# Shaping a minibinder for a DUF3368 protein

A glycine sits in a loop at this binding site, its backbone open to a partner, with a patch of helical leucines beside it. The target is a DUF3368 domain-containing protein from Euryarchaeota, and the binder is a 66-residue minibinder. All structures and effects on binding here are computed estimates, and none has been tested by experiment.

Target sequence: MKVVINTTTLSVFGRLKKIDLLRRLVGSSEILIPKQVVQEYSLIIDDKDGIPNSFRVLEVAIDEKSNLGSGENACIEIAKEEKAVFVTDDLRARRIASSEGIKITGTLGLILAGVESGRITREEEREILKEIYARKLLYISRSLYKELLRKTSSI

Starting binder: MSEEEKLIERGKKRFKEKRAPPIFLRLFKSMVKEMIKNGEKFDADEIIDEILDAFGGDFFESENNQ

In silico complex, binder last:
């Protein structure tokens, strides 16, 4: 399986200093990152270590979609060509990608799949969720956040 | 049938149509129960959409739950 990671998702794990966890979340799946996303990420995160060599950086010609940034357009093109799952939290990007037959998930969906497959622990999930919410790295409503923490503790 | 039970059945239907993992319905039930307990006004379909949007729409190649 192949996954294409957009700037938002990569930045969540970069800010958490948990890029190694992102690698673990997807298991043996290939992680594809458009060069445009690497460029956007480098402007956001001062990460001297950069993108791990295990991530495959790809260049694509962008055929711009309406109202999407260059990183997201590049992700869509790569997901089509590589038949990869597109990881995005942007609802417009999801709608456009789905209309082109691309499978999509979000950052929290990726984390949930990692826990359900045993690739990360529930304790790691709880730690990430707390930081994402407290630091506002992604929008999660207060009520959904509370229930996610409760369900991940108790099962 | 109580109002809570009607909303839970609506959630069951919608999450089944999406082939959602079981945790989605559990989250929905808990959120609905809390909002009813607190006397909050809410729209069940908006809560269902919020859960689906938070995790992503089409990750159900895990229909076999991977």
């Amino acid at each position: 399986m192949k996954v294409v990671i957009n700037t938002t998702t990569l930045s969540v794990f970069g800010r958490l200093k948990k890029i190694d966890l992102l690698r673990r979340l997807v298991g043996s799946s290939e992680i594809l990152i458009p060069k445009q996303v690497v460029q956007e990420y480098s402007l956001i995160i001062d990460d001297k270590d950069g993108i791990p060599n295990s991530f495959r950086v790809l260049e694509v010609a962008i055929d711009e979609k309406s109202n999407l940034g260059s990183g997201e357009n590049a992700c869509i093109e790569i997901a089509k060509e590589e038949k990869a799952v597109f990881v995005t939290d942007d609802l417009r990007a999801r709608r456009i990608a789905s209309s082109e037959g691309i499978k999509i998930t979000g950052t929290l969906g990726l984390i949930l799949a990692g826990v359900e497959s045993g690739r990360i622990t529930r304790e790691e999930e709880r730690e990430i969720l707390k930081e994402i919410y407290a630091r506002k790295l992604l929008y999660i409503s207060r009520s959904l956040y509370k229930e996610l923490l409760r369900k991940t503790s108790s099962i | 049938m109580s109002e809570e039970e009607k909303l839970i059945e609506r959630g069951k239907k919608r999450f089944k149509e999406k082939r959602a993992p079981p945790i989605f319905l559990r989250l929905f039930k808990s959120m609905v129960k809390e909002m009813i307990k607190n006397g909050e006004k809410f729209d069940a379909d908006e809560i269902i959409d919020e859960i689906l949007d938070a995790f992503g729409g089409d990750f159900f190649e895990s229909e076999n739950n991977q």

Residues numbered above 66 belong to the target, and lower ones to the binder unless stated otherwise. At the start, the binder's Phe55, in helix 3, makes backbone hydrogen bonds with that glycine, Gly106, and its neighbors while its ring lies among Leu108, Leu112 and Leu148. Binder helix 2 runs along the target helix bearing Leu144, Glu147, Arg150 and Lys151. Each variant is made from, and compared with, the best design so far, called the template.

## The two helices and the tail

What happens when helix 2 takes p.Leu27Phe and p.Met31Leu together? The variant is expected to be a weaker binder, so the template stays. Phe27 keeps the leucine's partners and adds Leu144, but Leu31 touches only Glu147, where methionine also reached Ser143 and Leu144. The binder shifts on the target. A bulkier ring or a shorter, branched side chain could each disturb the fit, and the pair does not tell us which.

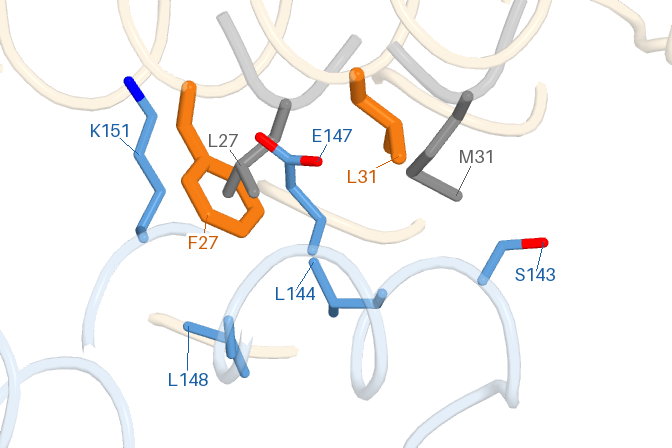
The p.Leu27Phe and p.Met31Leu changes, with old side chains in gray, new ones in orange and target residues, including Leu144, Glu147 and Leu148, in blue. In every panel, a dashed line is a polar contact in that particular model; the description keeps to bonds found in a majority of the models.

How does p.Ala54Ser in helix 3 fare alongside p.Ser62Asp in the tail? By the model, this variant is more likely to bind, and it becomes the template. Ser54 grazes Arg94, Leu108 and Leu144, as alanine did, and now Gly109 too. Phe55 gains contact with Leu144 while Glu50 loses it. Position 62 has no lasting partner either way, so a subtle adjustment around Ser54 is plausible, though neither change is isolated.

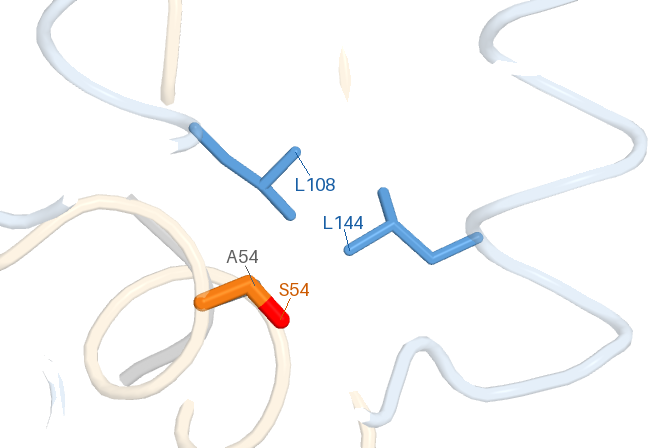
The p.Ala54Ser change beside target Leu108 and Leu144.

What does p.Glu63Leu do in the tail? The variant is about as likely to bind, by the model, and is not kept. Glutamate only brushed the target's Met1, whereas leucine settles against the target's Val26 and Ala113. A nonpolar side chain suits those partners, but a probably mobile tail may gain little from them.

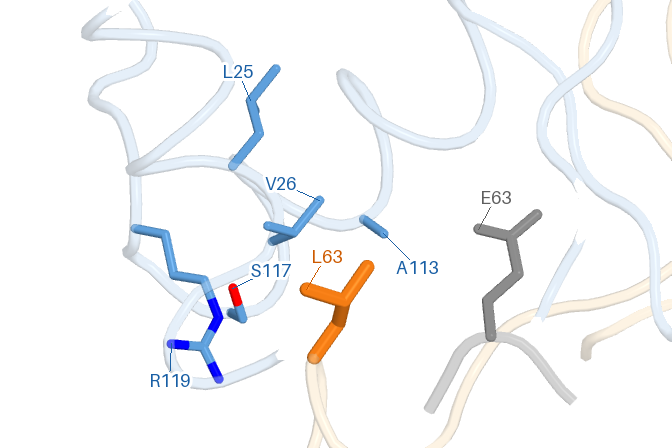
The p.Glu63Leu change near target Leu25, Val26 and Ala113, with the old binder overlaid on the new pose.

What follows from two tyrosines, p.Met31Tyr in helix 2 and p.Phe55Tyr in helix 3? A much weaker binder is expected, and both are dropped. Tyr31 keeps methionine's contacts and adds a hydrogen bond to Ser143. Tyr55 retains its backbone bonds but loses Leu144 and Leu148. Its hydroxyl may be hard to accommodate among leucines, although the bulk of Tyr31 could also contribute.

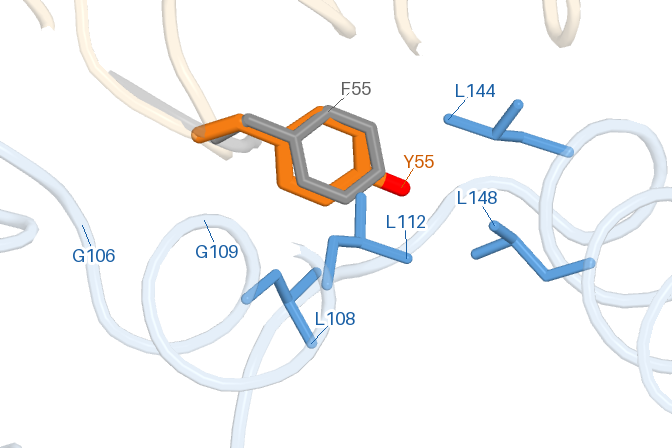
The p.Phe55Tyr change among target Gly106, Leu108, Leu112, Leu144 and Leu148.

Does lengthening a tail acid with p.Asp62Glu matter? The variant is expected to bind about as well as the template, which keeps Asp62. Neither side chain holds a steady contact, so the extra methylene apparently has nothing to act on.

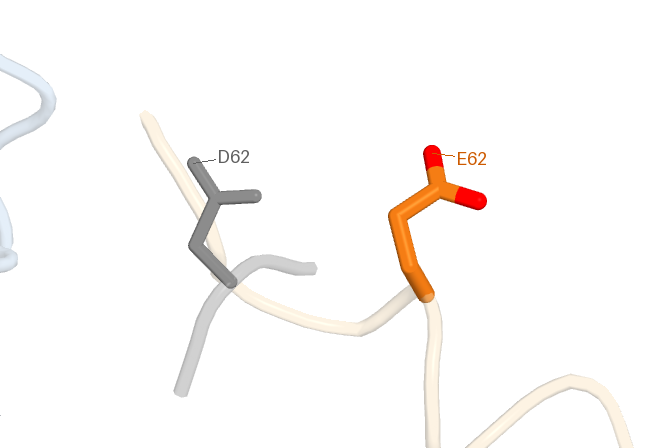
The p.Asp62Glu change with the old binder overlaid on the new pose and no target residue near enough to draw.

## Helix 3 and its neighbor, helix 2

How does the interface respond to p.Ser54Glu? The model makes this variant less likely to bind, and Ser54 stays. Glutamate presses against Leu108 and Leu144, which serine only skimmed. Glu50 also gains contact with Leu144 and a hydrogen bond to the backbone of Ser141. More contact need not help: a charged group beside leucines probably gives up water without finding a compensating partner.

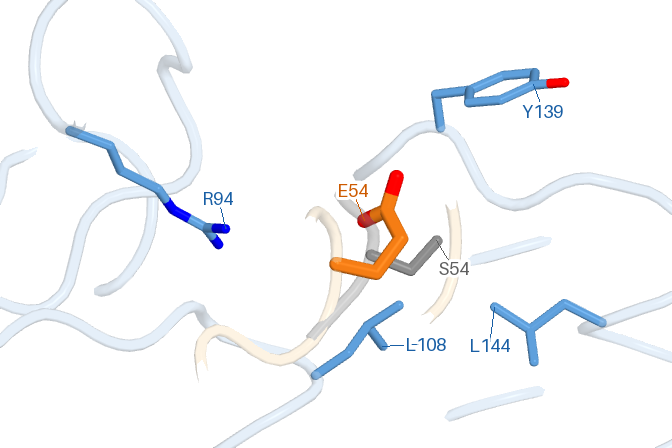
The p.Ser54Glu change near target Arg94, Leu108, Tyr139 and Leu144.

What comes of pairing p.Ser30Ala in helix 2 with p.Ile51Met in helix 3? The result is expected to be a weaker binder and is set aside. Ser30 made hydrogen bonds to Glu147 and Arg150, while alanine simply rests against Glu147. Met51 just reaches Leu144, where isoleucine had no stable contact. A methyl group may be a poor neighbor for these charges, but replacing Ile51 could equally unsettle the binder's own packing.

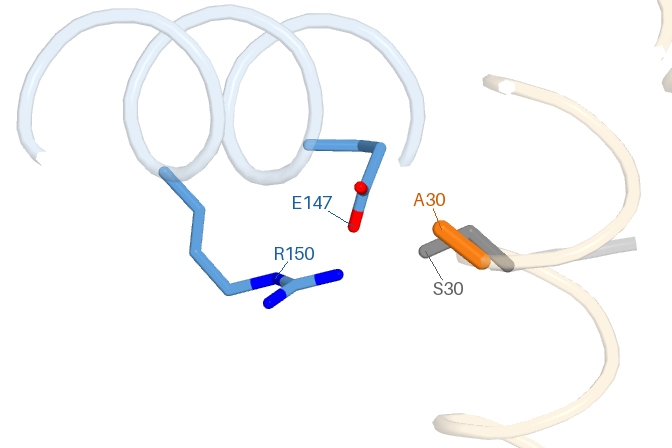
The p.Ser30Ala change facing target Glu147 and Arg150.

What is the effect of p.Ser54Pro? This variant is far less likely to bind, by the model, and is discarded. Serine sat lightly against the leucine patch, but with proline no reliable bound arrangement emerges, so there are no contacts to interpret. Proline lacks an amide hydrogen and restricts the backbone, which may distort helix 3 just before Phe55.

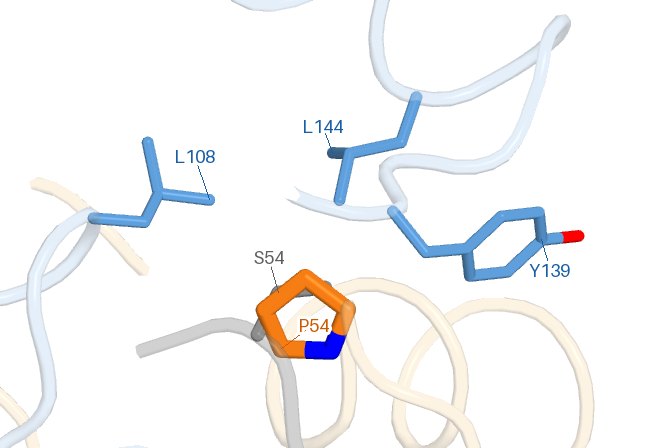
The p.Ser54Pro change with target Leu108, Tyr139 and Leu144.

How does p.Phe55Tyr behave when its companion is p.Glu34Lys in helix 2? The pair is expected to give a much weaker binder, leaving the template unchanged. Glu34 lay against Arg150. Lysine forms a salt bridge with Glu147 but brings positive charge close to that arginine. Tyr55 loses Gly109, Leu144 and the backbone bond to Thr105. Both Tyr55 variants lose hydrophobic contact, which casts suspicion on the hydroxyl, though tyrosine is never tested alone.

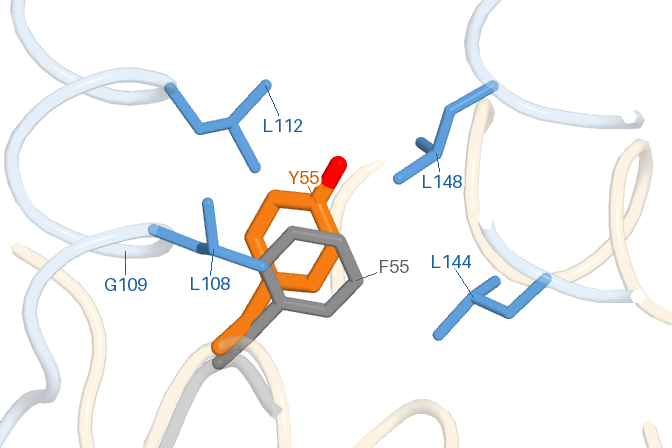
The p.Phe55Tyr change beside target Leu108, Gly109, Leu112, Leu144 and Leu148.

## Along the target's helices

What does p.Phe24Met do in helix 2? By the model it leaves the binder less likely to bind, so Phe24 remains. The ring only grazed Leu112, and methionine has no steady contact. So small a loss hardly explains the outcome. Phenylalanine may instead help hold the binder's helices in position.

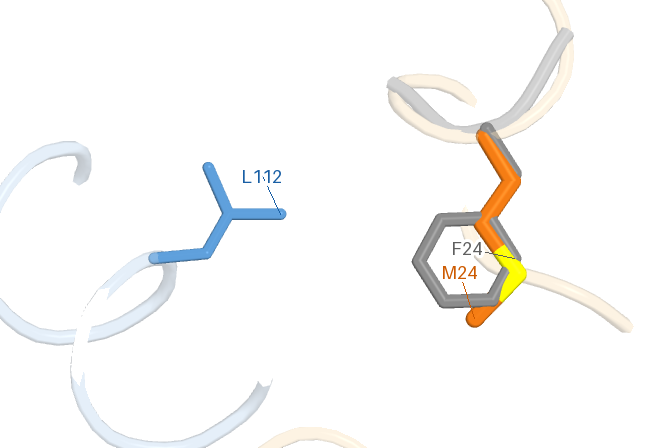
The p.Phe24Met change near target Leu112.

What happens with an acid at position 30, p.Ser30Asp? The variant is expected to be a weaker binder and is not adopted. Serine's hydrogen bonds give way to salt bridges with Arg150 and Lys151, but aspartate also lies against the negatively charged Glu147. That repulsion may outweigh the new attractions, a general hazard on surfaces of mixed charge.

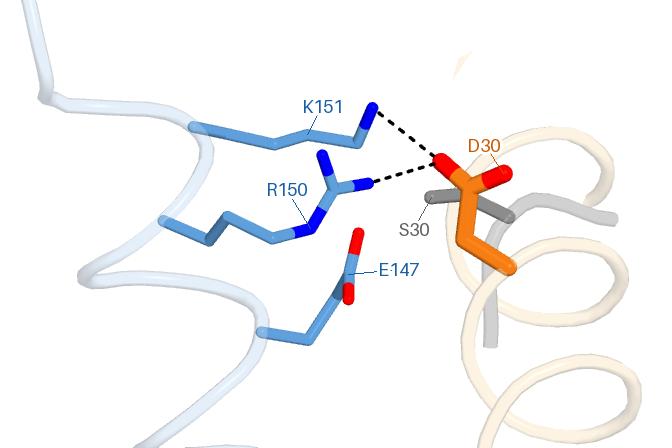
The p.Ser30Asp change among target Glu147, Arg150 and Lys151.

What about shortening an acid in helix 3 with p.Glu50Asp? A stronger binder is expected, and this variant becomes the template. Aspartate preserves the hydrogen bond to Ser141 and touches Leu144. Farther along, Asp58 gains a backbone hydrogen bond to Thr105, Phe59 meets Leu112 and Phe60 meets the target's Val3, while contacts between Leu27 and Leu148 and between Asp58 and Ile104 lapse. The shorter side chain may make the same bond with less flexibility to surrender, or may seat the following loop better.

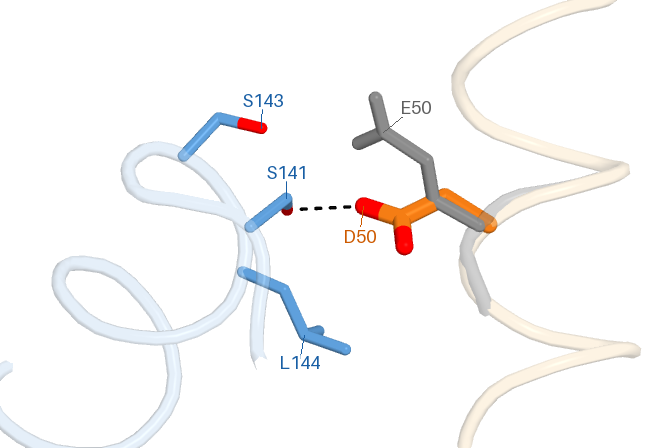
The p.Glu50Asp change beside target Ser141, Ser143 and Leu144.

How do p.Ser30Gly and p.Met35Lys, both in helix 2, fare together? The variant is more likely to bind, by the model, and both changes enter the template. Gly30 gives up serine's hydrogen bonds and only brushes Glu147 and Arg150. Lys35, like methionine, skims Ser143. Leu27 regains Leu148, yet the salt bridges from Arg26 to Glu116 and from Glu34 to Arg150 disappear, and Arg26 nears the like-charged Lys151. These contacts do not explain the gain. Glycine may let the helices sit closer, or lysine may suit an exposed position, but neither is tested separately.

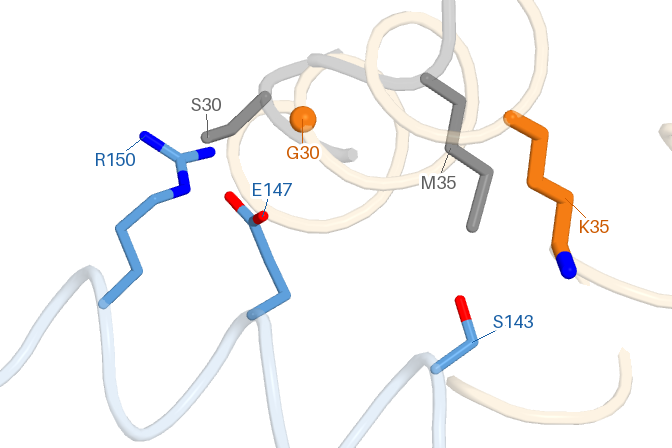
The p.Ser30Gly and p.Met35Lys changes near target Ser143, Glu147 and Arg150.

## The loop, the tail and the start of helix 2

Does p.Gln66Asn at the binder's C-terminus make a difference? The model finds it about equally likely to bind, and Gln66 stays. Neither amide has a lasting partner. Phe59 picks up Thr105, Leu110 and Ala113 while Phe60 leaves Val85, suggesting that the loop can rearrange at little cost.

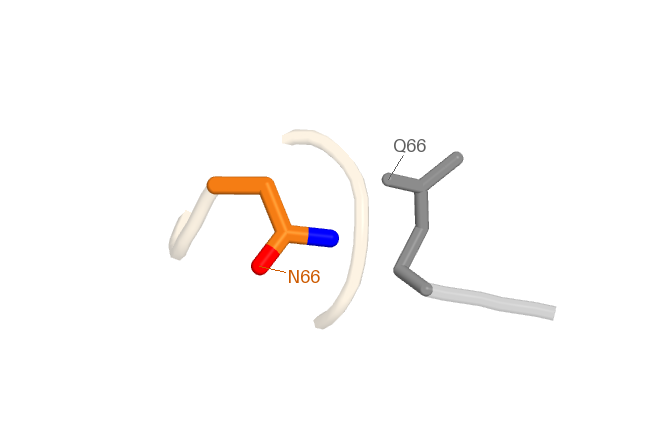
The p.Gln66Asn change with the old binder overlaid on the new pose and no target residue within drawing range.

And if p.Gln66Asn is combined with p.Pro22Glu in helix 2? Expected binding is essentially unchanged, as is the template. Neither position engages the target steadily before or after, so the new charge at position 22 presumably faces solvent.

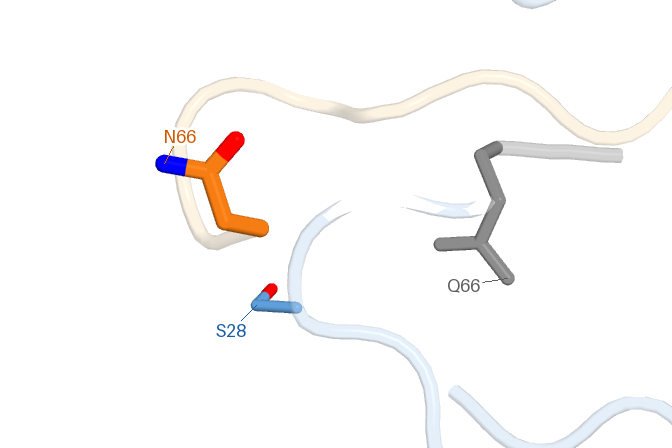
The p.Gln66Asn change near target Ser28, with the old binder overlaid on the new pose.

What does p.Gly56Pro do in the loop just after Phe55? This variant is expected to be a weaker binder, and glycine is retained. Proline leans on Arg94 and Gly106, which glycine only touched lightly. The binder shifts, Asp53 leaves Leu91, and Phe55 loses its backbone hydrogen bond to Gly106. The rigid ring probably prevents the local geometry that this bond requires.

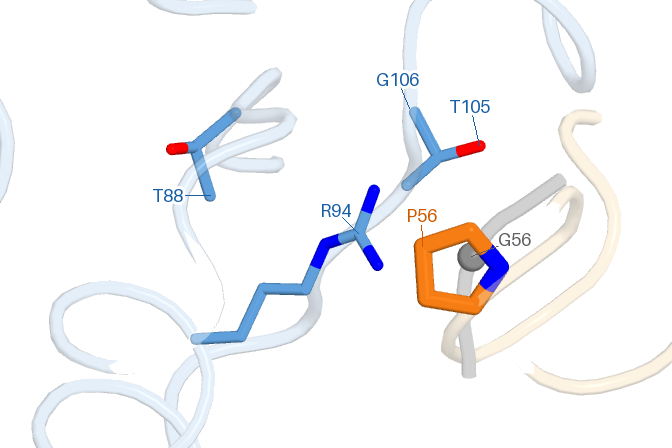
The p.Gly56Pro change beside target Thr88, Arg94, Thr105 and Gly106.

How does p.Gly56Pro fare together with p.Gln66Asn? By the model the pair is less likely to bind, and it is not carried forward. Pro56 again meets Arg94 and Gly106, and the same Phe55 bond and Asp53 contact vanish, although Arg26 recovers its salt bridge with Glu116. Asn66 has no stable contact and made little difference alone, so proline is the likely cause.

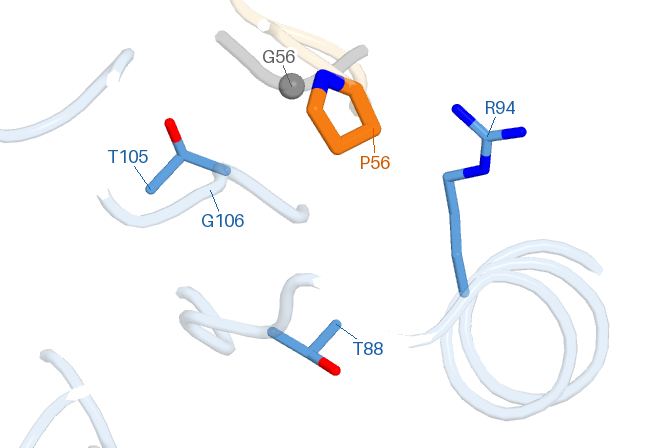
The p.Gly56Pro change with target Thr88, Arg94, Thr105 and Gly106.

What if p.Gly56Pro is joined by p.Phe59Ala in the same loop? A far weaker binder is expected, and the template stands. Pro56 spreads onto Ile104 and Thr105, and Ala59 contacts both, where Phe59 had no steady partner. The binder shifts and gains salt bridges from Glu34 to Arg150 and from Asp62 to Lys103. However, it loses the backbone bonds from Phe55 to Gly106 and from Asp58 to Ile104. Removing the ring seems to compound proline's effect, perhaps by depriving the loop of support.

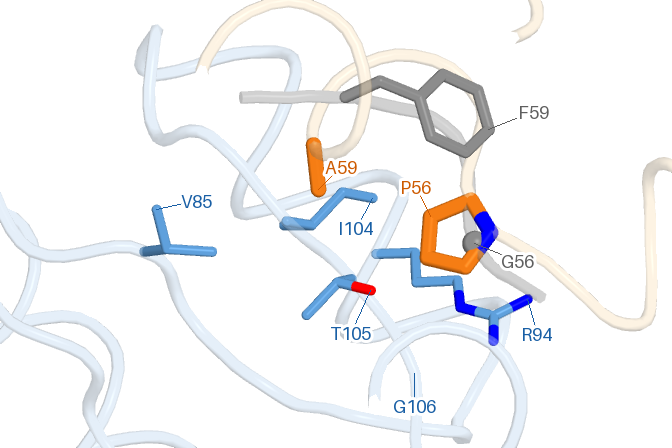
The p.Gly56Pro and p.Phe59Ala changes near target Val85, Arg94, Ile104, Thr105 and Gly106.

## The interface as a whole

The best design carries p.Ser30Gly, p.Met35Lys, p.Glu50Asp, p.Ala54Ser and p.Ser62Asp. It is expected to be a much stronger binder than the start, and its interface is modeled with confidence.

Final binder: MSEEEKLIERGKKRFKEKRAPPIFLRLFKGMVKEKIKNGEKFDADEIIDDILDSFGGDFFEDENNQ

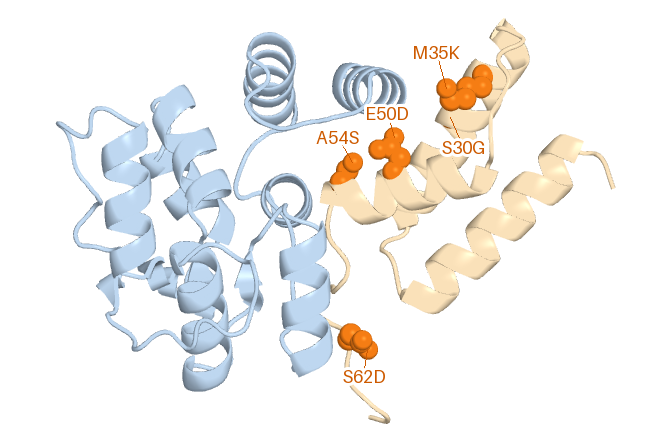
The final complex, with the target in pale blue, the binder in pale orange and side chains that differ from the start as orange spheres.

The predictions favor a phenylalanine at binder position 55, its ring among the target's Leu108, Leu112 and Leu148 and its backbone bonded to Thr105 and Gly106. Around it they favor a small, non-proline residue at 54 and glycine at 56. Asp53 meets Leu91 and Arg94, Asp58 pairs with the backbone of Ile104, and Phe60 covers the target's Met1 and Val85. At position 50, the shorter acid is preferred opposite Ser141.

On helix 2, the favored design keeps the nonpolar Ile23, Leu27 and Met31 against the target's helices, with Phe24 as likely support. Position 30 does best as glycine, at least in combination with Lys35. The changes tried at positions 22, 63 and 66, and the swap of acids at 62, make little predicted difference.

The predictions argue against proline on either side of Phe55, an acid beside the leucines at 54 or beside Glu147 at 30, and probably tyrosine at 55. Added contacts and salt bridges often accompany weaker predicted binding here, so the model favors preserving the fit and backbone bonding around Phe55 over collecting more of them.